Designing a minibinder against a 4a-hydroxytetrahydrobiopterin dehydratase

A phenylalanine sits on a strand beside a helix bearing both greasy and charged side chains. This is our site on the target, 4a-hydroxytetrahydrobiopterin dehydratase from Piscirickettsiaceae.

The target sequence: MSPKWKQRDKAGTLEARYEFASFDVLREFLDEVAEVAETVGHHPNLSFGREHVSVIIYAHEQSGLSDIDFALAQGIDGALLKVTQETAE

The starting binder, 90 residues long: MSEEELREMIEVLVDIAKKRLRRLLRKYLGFPPEEVEEIVRRNSKEFFDLIMERAKERGGGDGGEIQFSLKDVFEMAELMFDRVVKRERQ

Predicted starting complex, target first:
């Protein structure tokens, strides 16, 4: 999980914000996040404008944050790398 | 935010939901890709209207941002899958 994520144990959330140079890259990012969510079996809450995406992951289990939440956060970090590094190639 | 910008942003959600709908049609009904795309195309307006309506219920668009739960987008695709199956089988 990258340092972009803020872990809030009391609220049971992981929160991050991503900035993008263009809406086209942001659109590709959201598509990749959807793929991650399907693979992990957990879903984030999202807010997006034209050049940013804010992400909140609520704990999947009632007992608090667990491995599935961190796996989702890590997968979303991977989605960012994929759309920003591979589009440059 | 202009109406055109709002539509573009909603289309991001629509595209995600359509992708899931395609998977559901292939997985559970075994349609070949060409037939899946025709079904999606024939129902695109209703699908867009459904997603736009749900986005507006969540306070969509006026502040320059769209808020959504990805779980809700997936559930809307499943709802549309049910509607499409009933319509296409009758």
């Amino acid at each position: 999980m990258s340092p972009k994520w803020k872990q809030r144990d009391k609220a049971g959330t992981l929160e991050a914000r991503y900035e993008f140079a263009s809406f086209d890259v942001l659109r590709e990012f959201l598509d990749e996040v959807a793929e991650v969510a399907e693979t992990v079996g957990h879903h984030p809450n999202l807010s997006f404008g034209r050049e940013h995406v804010s992400v909140i992951i609520y704990a999947h289990e009632q007992s608090g944050l667990s491995d599935i939440d961190f796996a989702l956060a890590q997968g979303i970090d991977g989605a960012l790398l994929k759309v920003t590094q591979e589009t440059a190639e | 935010m202009s109406e055109e910008e709002l539509r573009e942003m909603i289309e991001v959600l629509v595209d995600i939901a359509k992708k899931r709908l395609r998977r559901l049609l292939r997985k559970y009904l075994g349609f070949p890709p060409e037939e899946v795309e025709e079904i999606v195309r024939r129902n695109s307006k209703e699908f867009f209207d459904l997603i736009m309506e749900r986005a507006k219920e969540r306070g969509g668009g006026d502040g320059g941002e769209i808020q959504f739960s990805l779980k809700d987008v997936f559930e809307m695709a499943e709802l549309m899958f049910d509607r499409v199956v009933k319509r296409e089988r009758q």

The binder lays its first helix along the target's helix and pairs a short strand with the target strand carrying that phenylalanine, Phe48. All structures and binding outcomes here are computed, not measured. Each trial is compared with the working design, the best so far.

What does Met9Asp/Lys71His do? It is predicted to impair binding. In the binder's first helix, Met9 lies against target Phe23, Phe48, Gly49 and Arg50. Aspartate forms a salt bridge with Arg50 but otherwise touches only Phe48, while His71 still meets target His43. The charge pair probably cannot repay the lost hydrophobic cover.

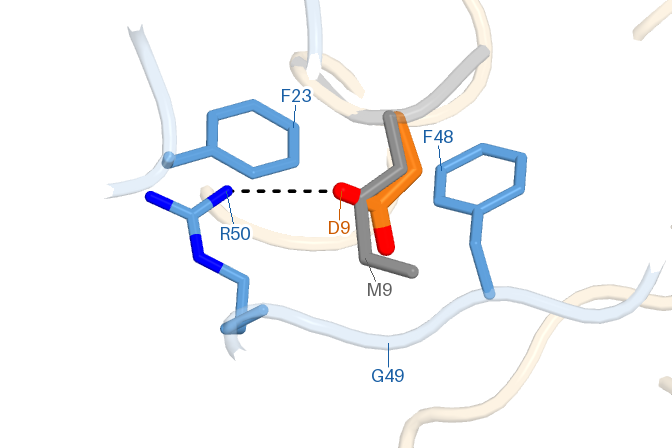
Met9Asp near target Phe23, Phe48, Gly49 and Arg50, with the old side chain gray, the new one orange and target residues blue. Dashes in these pictures mark polar contacts in a single prediction; some don't hold up in repeat predictions, and the text doesn't count them.

How about Phe68Tyr/Lys71Ser? Predicted binding is about the same. On the binder's strand, Tyr68 gives up the ring's contacts with target Leu46 and Phe48 but retains the backbone hydrogen bond to Leu46. Ser71 still reaches target His43. The mutations are not kept.

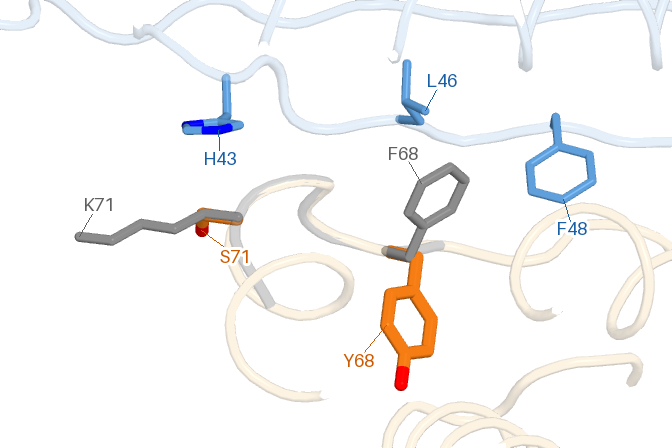
Phe68Tyr/Lys71Ser with target His43, Leu46 and Phe48.

What follows from Val12Gln/Ile16His? Affinity is expected to fall sharply. Both new side chains in the first helix hydrogen-bond to target Asp31, but both leave Leu30, and position 12 also leaves Phe23. Polar groups pay to shed their water, and seem poor replacements over this greasy patch.

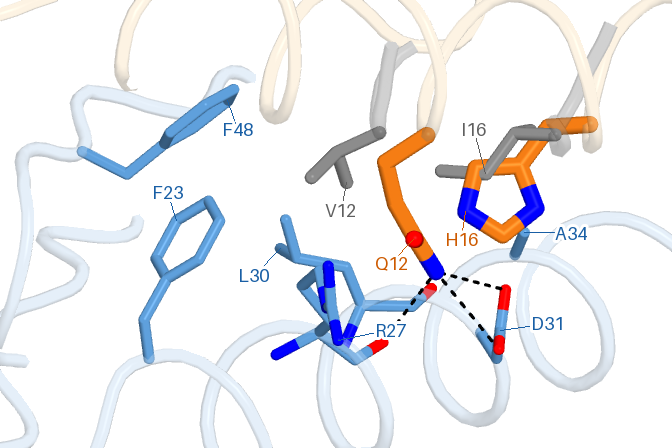
Val12Gln/Ile16His with target Phe23, Arg27, Leu30, Asp31 and Ala34.

And Met9Arg/Ile66Phe/Phe68Leu? This set is expected to reduce affinity. Arg9 hydrogen-bonds to the backbone of target Phe48 but loses Phe23 and Arg50. Phe66 trades the strand's backbone bond with Phe48 for one to target Ser47, and Leu68 holds only its backbone bond. Either the new charge or the altered pairing could be responsible.

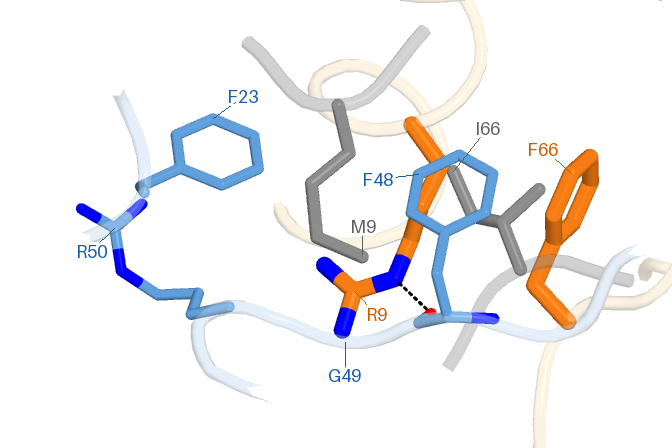
Met9Arg and Ile66Phe with target Phe23, Phe48, Gly49 and Arg50.

What would you expect of Ile16Asn/Gly64Trp? The pair is predicted to impair binding. Asn16 exchanges contact with target Leu30 and Ala34 for a hydrogen bond to Asp31, which loses its salt bridge with binder Lys19. Loop position 64 only grazes the target either way, so suspicion falls on the missing isoleucine.

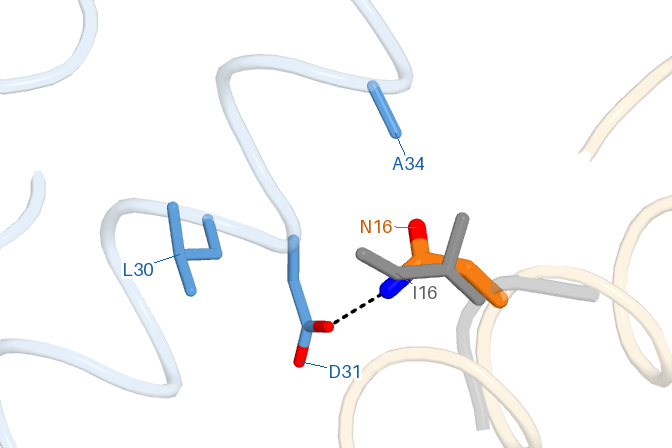
Ile16Asn with target Leu30, Asp31 and Ala34.

Where does Glu38Arg/Phe68Val take us? It is expected to enhance affinity, and becomes the working design. Binder position 38, in the second helix, has no lasting target contact before or after. Val68 preserves the backbone bond to target Leu46 without the ring's side-chain contacts. Valine generally suits strands, but the contacts do not explain the gain or tell us which mutation supplies it.

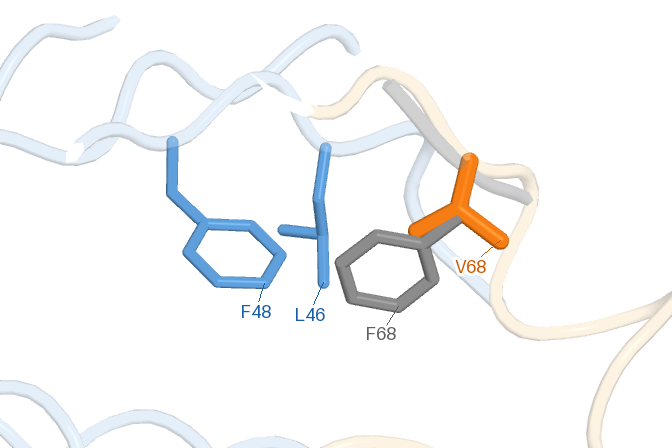
Phe68Val with target Leu46 and Phe48.

Does Met9Leu/Ile66Val make a difference? Hardly any is predicted, and the working design stays. Leu9 touches the same target residues as methionine, and Val66 maintains both the backbone bond and side-chain contact with target Phe48. Each swap preserves hydrophobic character.

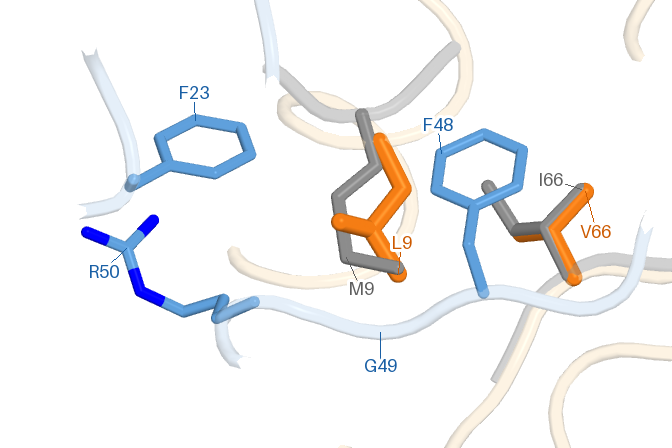
Met9Leu/Ile66Val with target Phe23, Phe48, Gly49 and Arg50.

What about Met9Leu/Gly63Glu/Ser69Pro? These are predicted to improve binding, and all join the working design. Leu9 again matches methionine's contacts, and loop residue Glu63 has no stable partner. Pro69 settles against target Asn45, which serine only brushed. Binder Val12 gains target Phe48 and Leu70 gains Leu46, although binder Glu65 loses its hydrogen bond to Ser47. Proline may stiffen the strand's end, but its effect is not isolated.

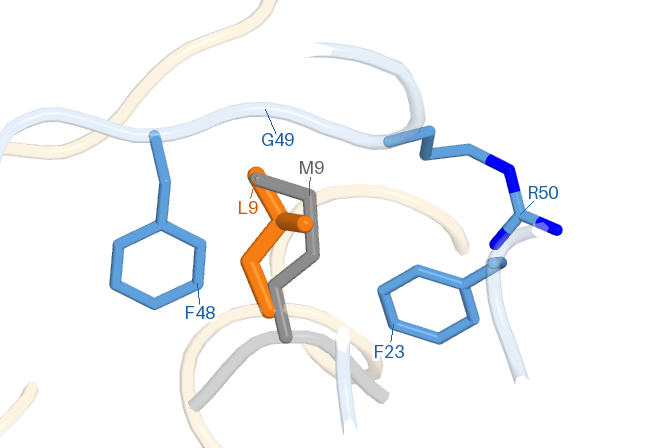
Met9Leu with target Phe23, Phe48, Gly49 and Arg50.

How does Gly64Asp/Gln67Ser/Val68Ile fare? Expected affinity is essentially unchanged, so it is set aside. Ser67 adds a hydrogen bond to target Ser47, Asp64 remains peripheral, and Ile68 keeps the backbone link to target Leu46. An exposed hydrogen bond may simply replace one to water.

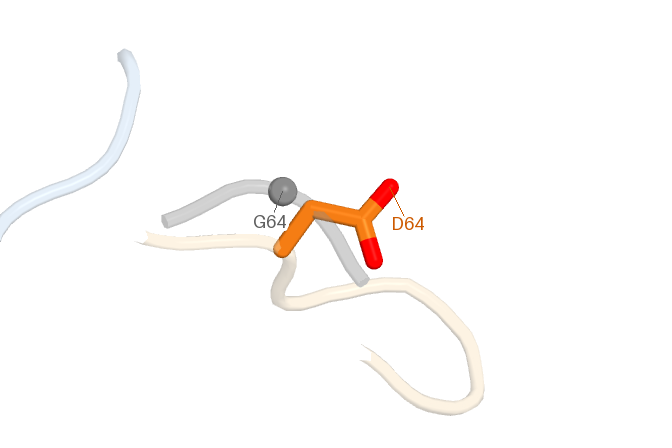
Gly64Asp, with no target residue close enough to be drawn.

What happens with Leu9Phe/Ile66Thr/Val68Met? Binding is predicted to be greatly impaired. Phe9 keeps leucine's neighbours, and the strand's backbone bonds survive, but both Thr66 and binder Val12 lose side-chain contact with target Phe48. Exposing that ring plausibly outweighs the new salt bridges to target Arg27 and Arg50.

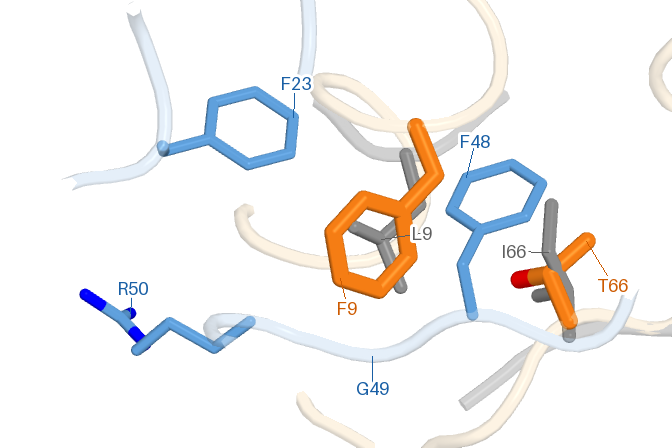
Leu9Phe and Ile66Thr with target Phe23, Phe48, Gly49 and Arg50.

And if we make Leu9Gly/Gln67Leu/Val68Arg? A large reduction in affinity is expected. Glycine, with no side chain and little liking for helices, leaves position 9 scarcely touching target Phe48. Leu67 still meets target Ser47, but Arg68 loses the backbone bond to Leu46. Helix and strand thus both give up contacts.

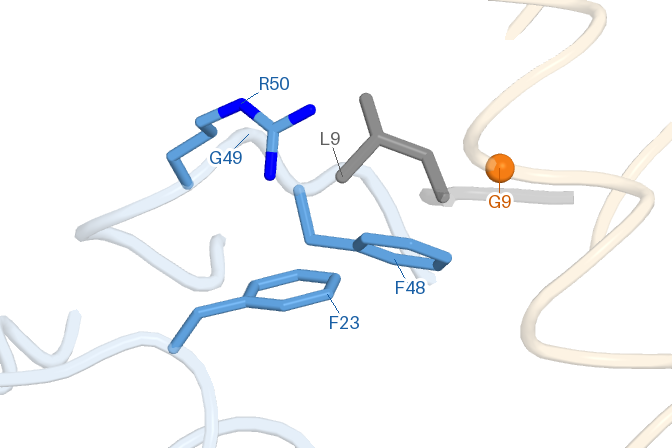
Leu9Gly with target Phe23, Phe48, Gly49 and Arg50.

What comes of Val12Leu/Lys71Tyr/Phe74Met? Predicted binding holds about level, and nothing is carried forward. Leu12 loses target Phe48 but still covers Phe23, Arg27 and Leu30. In the third helix, Tyr71 stays on target His43, while Met74 lets go of Ala34 and His43. Binder Arg23 also loses target Glu38. These losses seem tolerable with the greasy patch still covered.

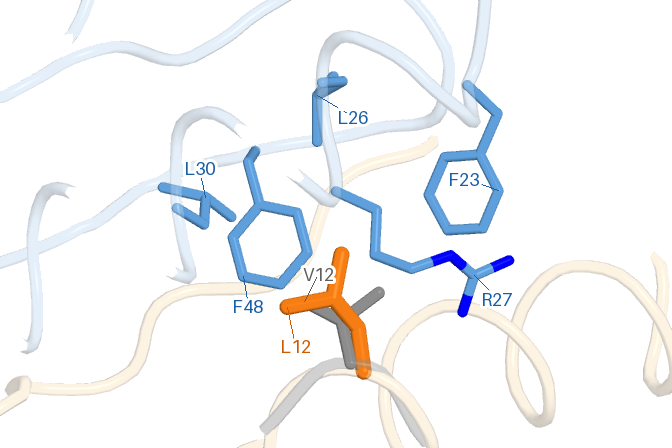
Val12Leu with target Phe23, Arg27, Leu30 and Phe48.

Does Glu53Gln/Val68Ile shift anything? No real change in affinity is expected, and the working design stands. Position 53, in the binder's second helix, makes no persistent target contact, and isoleucine, branched like valine, preserves the backbone bond to target Leu46.

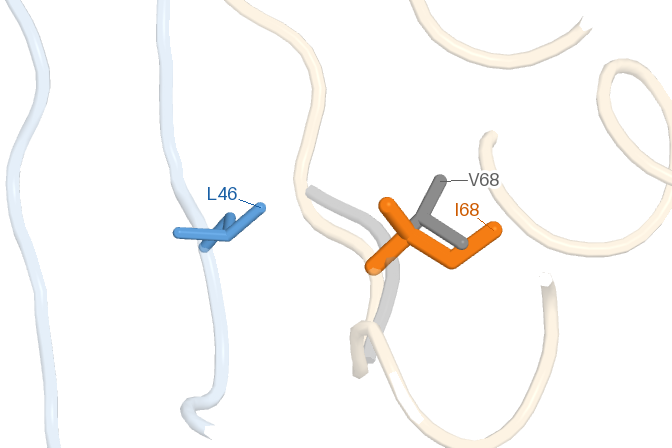
Val68Ile with target Leu46.

What should we make of Glu8Asn/Arg20Asn/Leu70Lys? It is predicted to impair binding severely, with no reliable bound arrangement to inspect. In the working design, Glu8 and Arg20 form salt bridges with target Arg50 and Glu38, while Leu70 nestles among target Ala34, Pro44 and Leu46. Removing those charge pairs or burying a lysine could each be costly, but both explanations are conjecture.

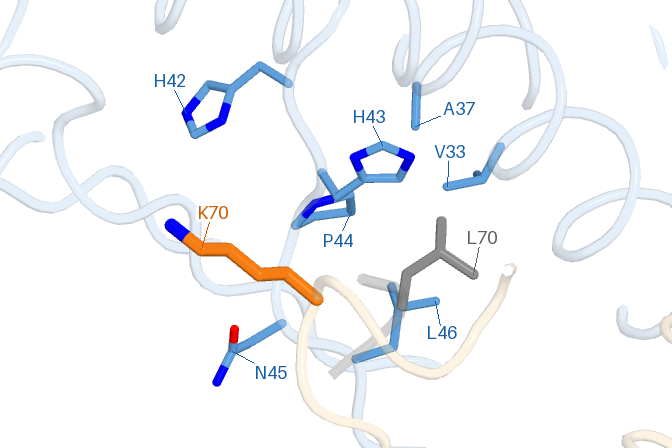
Leu70Lys with target Val33, Ala37, His43, Pro44 and Leu46.

How about Asp15Asn/Gln67Ser? Binding is predicted to stay much as it is, so neither is adopted. Position 15 in the first helix has no regular target partner, and Ser67 again hydrogen-bonds to target Ser47 without evident benefit.

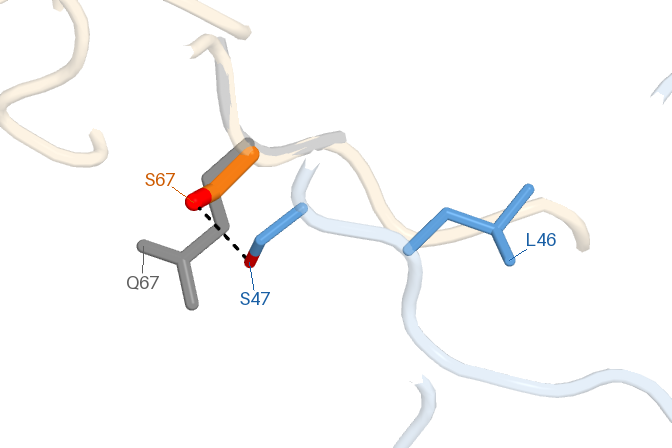
Gln67Ser with target Leu46 and Ser47.

What does Leu13Arg/Ile16Leu/Gln67Glu bring? It is expected to reduce affinity substantially. Arg13 still touches target Phe48, but brings a charge beside the ring. Leu16 loses target Ala34, Glu67 leaves Ser47, and binder Val12 slips off Leu30. The helix appears to sit less snugly, though no single mutation can be blamed.

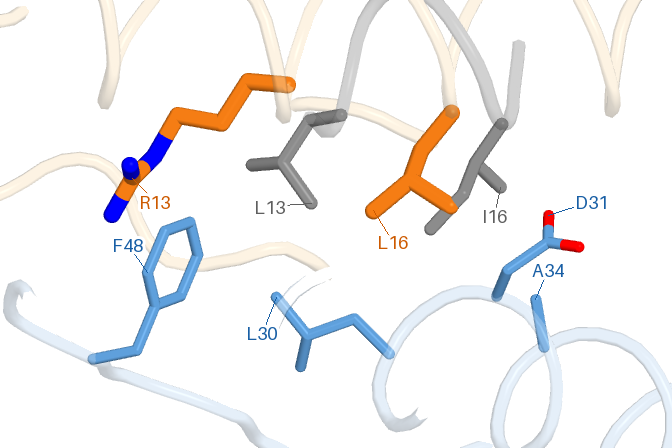
Ile16Leu and Leu13Arg with target Leu30, Asp31, Ala34 and Phe48.

Now, what of Gly64Asp/Glu65Ser? Predicted affinity barely moves, and we keep the working design. In the binder's loop, Ser65 stays against target Phe48 but drops glutamate's contact and hydrogen bond with His52, while Asp64 only skims the surface. That bond looks dispensable.

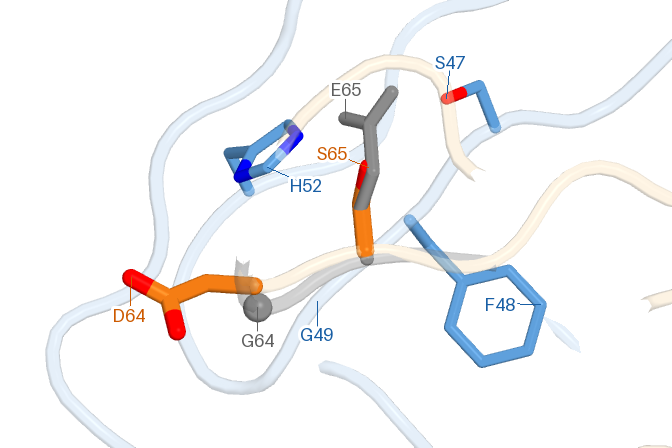
Glu65Ser and Gly64Asp with target Ser47, Phe48, Gly49 and His52.

How does Arg20Lys/Ile66Glu/Gln67Met turn out? The prediction is for strongly impaired binding. Lys20 preserves the salt bridge to target Glu38. Glu66, however, abandons both the backbone bond and side-chain contact with target Phe48, bonding to Ser47 instead, and Met67 hardly reaches the target. A charge at position 66 probably unsettles the strand pairing.

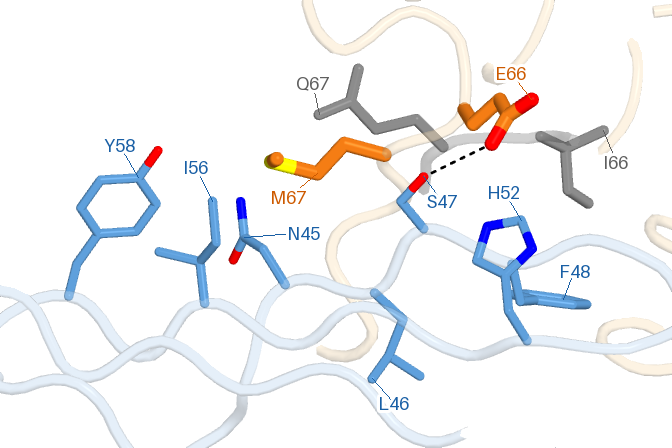
Ile66Glu and Gln67Met with target Leu46, Ser47, Phe48 and His52.

What happens with Leu13Thr/Ile16Phe/Glu65Arg? Affinity is expected to drop steeply. The shorter Thr13 nearly loses target Phe48, bulky Phe16 no longer meets Ala34, and binder Val12 comes off Leu30. Arg65 moves its hydrogen bond from target His52 to Ser54. A poorer fit of the first helix is a likely cause.

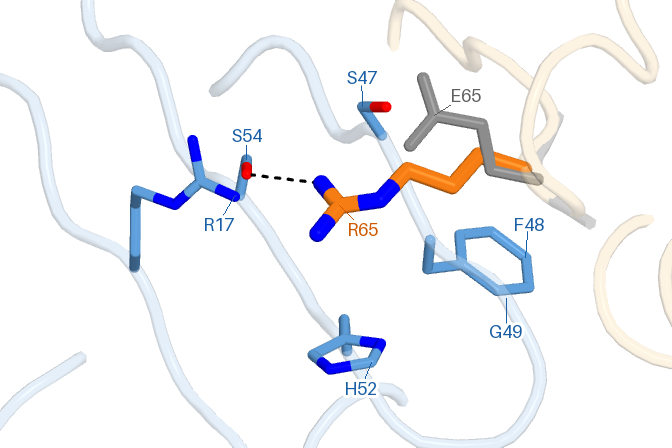
Glu65Arg with target Ser47, Phe48, His52 and Ser54.

The best design overall is therefore the one from the eighth trial, carrying Met9Leu/Glu38Arg/Gly63Glu/Phe68Val/Ser69Pro. It is predicted to bind better than the start, with a confidently modelled interface.

Its sequence: MSEEELRELIEVLVDIAKKRLRRLLRKYLGFPPEEVERIVRRNSKEFFDLIMERAKERGGGDEGEIQVPLKDVFEMAELMFDRVVKRERQ

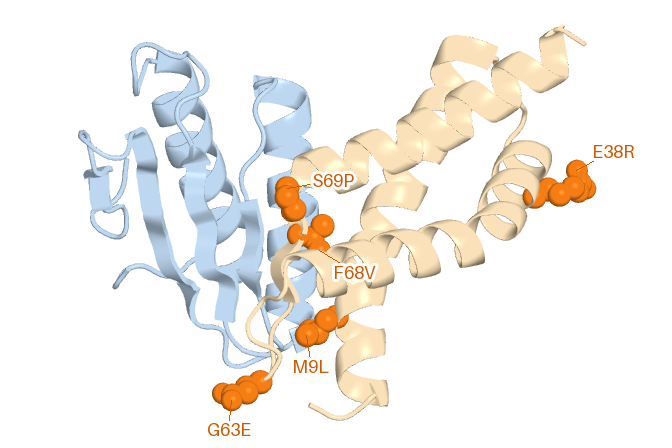
The final complex, with the target pale blue, the binder pale orange and side chains that differ from the start as orange spheres.

So what does this target want? The predictions favor aliphatic cover over target Phe23, Leu30, Ala34 and Phe48: leucine or methionine at binder position 9, valine or leucine at 12, leucine at 13, isoleucine at 16, and isoleucine or valine at 66. They favor backbone pairing from binder 66, 68 and 70 to target Phe48, Leu46 and Pro44, with valine or isoleucine at 68, proline at 69 and leucine at 70. Since mutations came in groups, these preferences are inferences.

Charges suit the rim, where the best design pairs Glu8 with target Arg50, and Lys19, Arg20 and Arg23 with the target's acidic Asp31, Glu35 and Glu38. Binder positions 67 and 71 tolerate some variety. The predictions disfavor polar, charged or aromatic replacements at 9, 13, 16 and 66, glycine at 9, and trading hydrophobic cover or strand pairing for an extra hydrogen bond or salt bridge.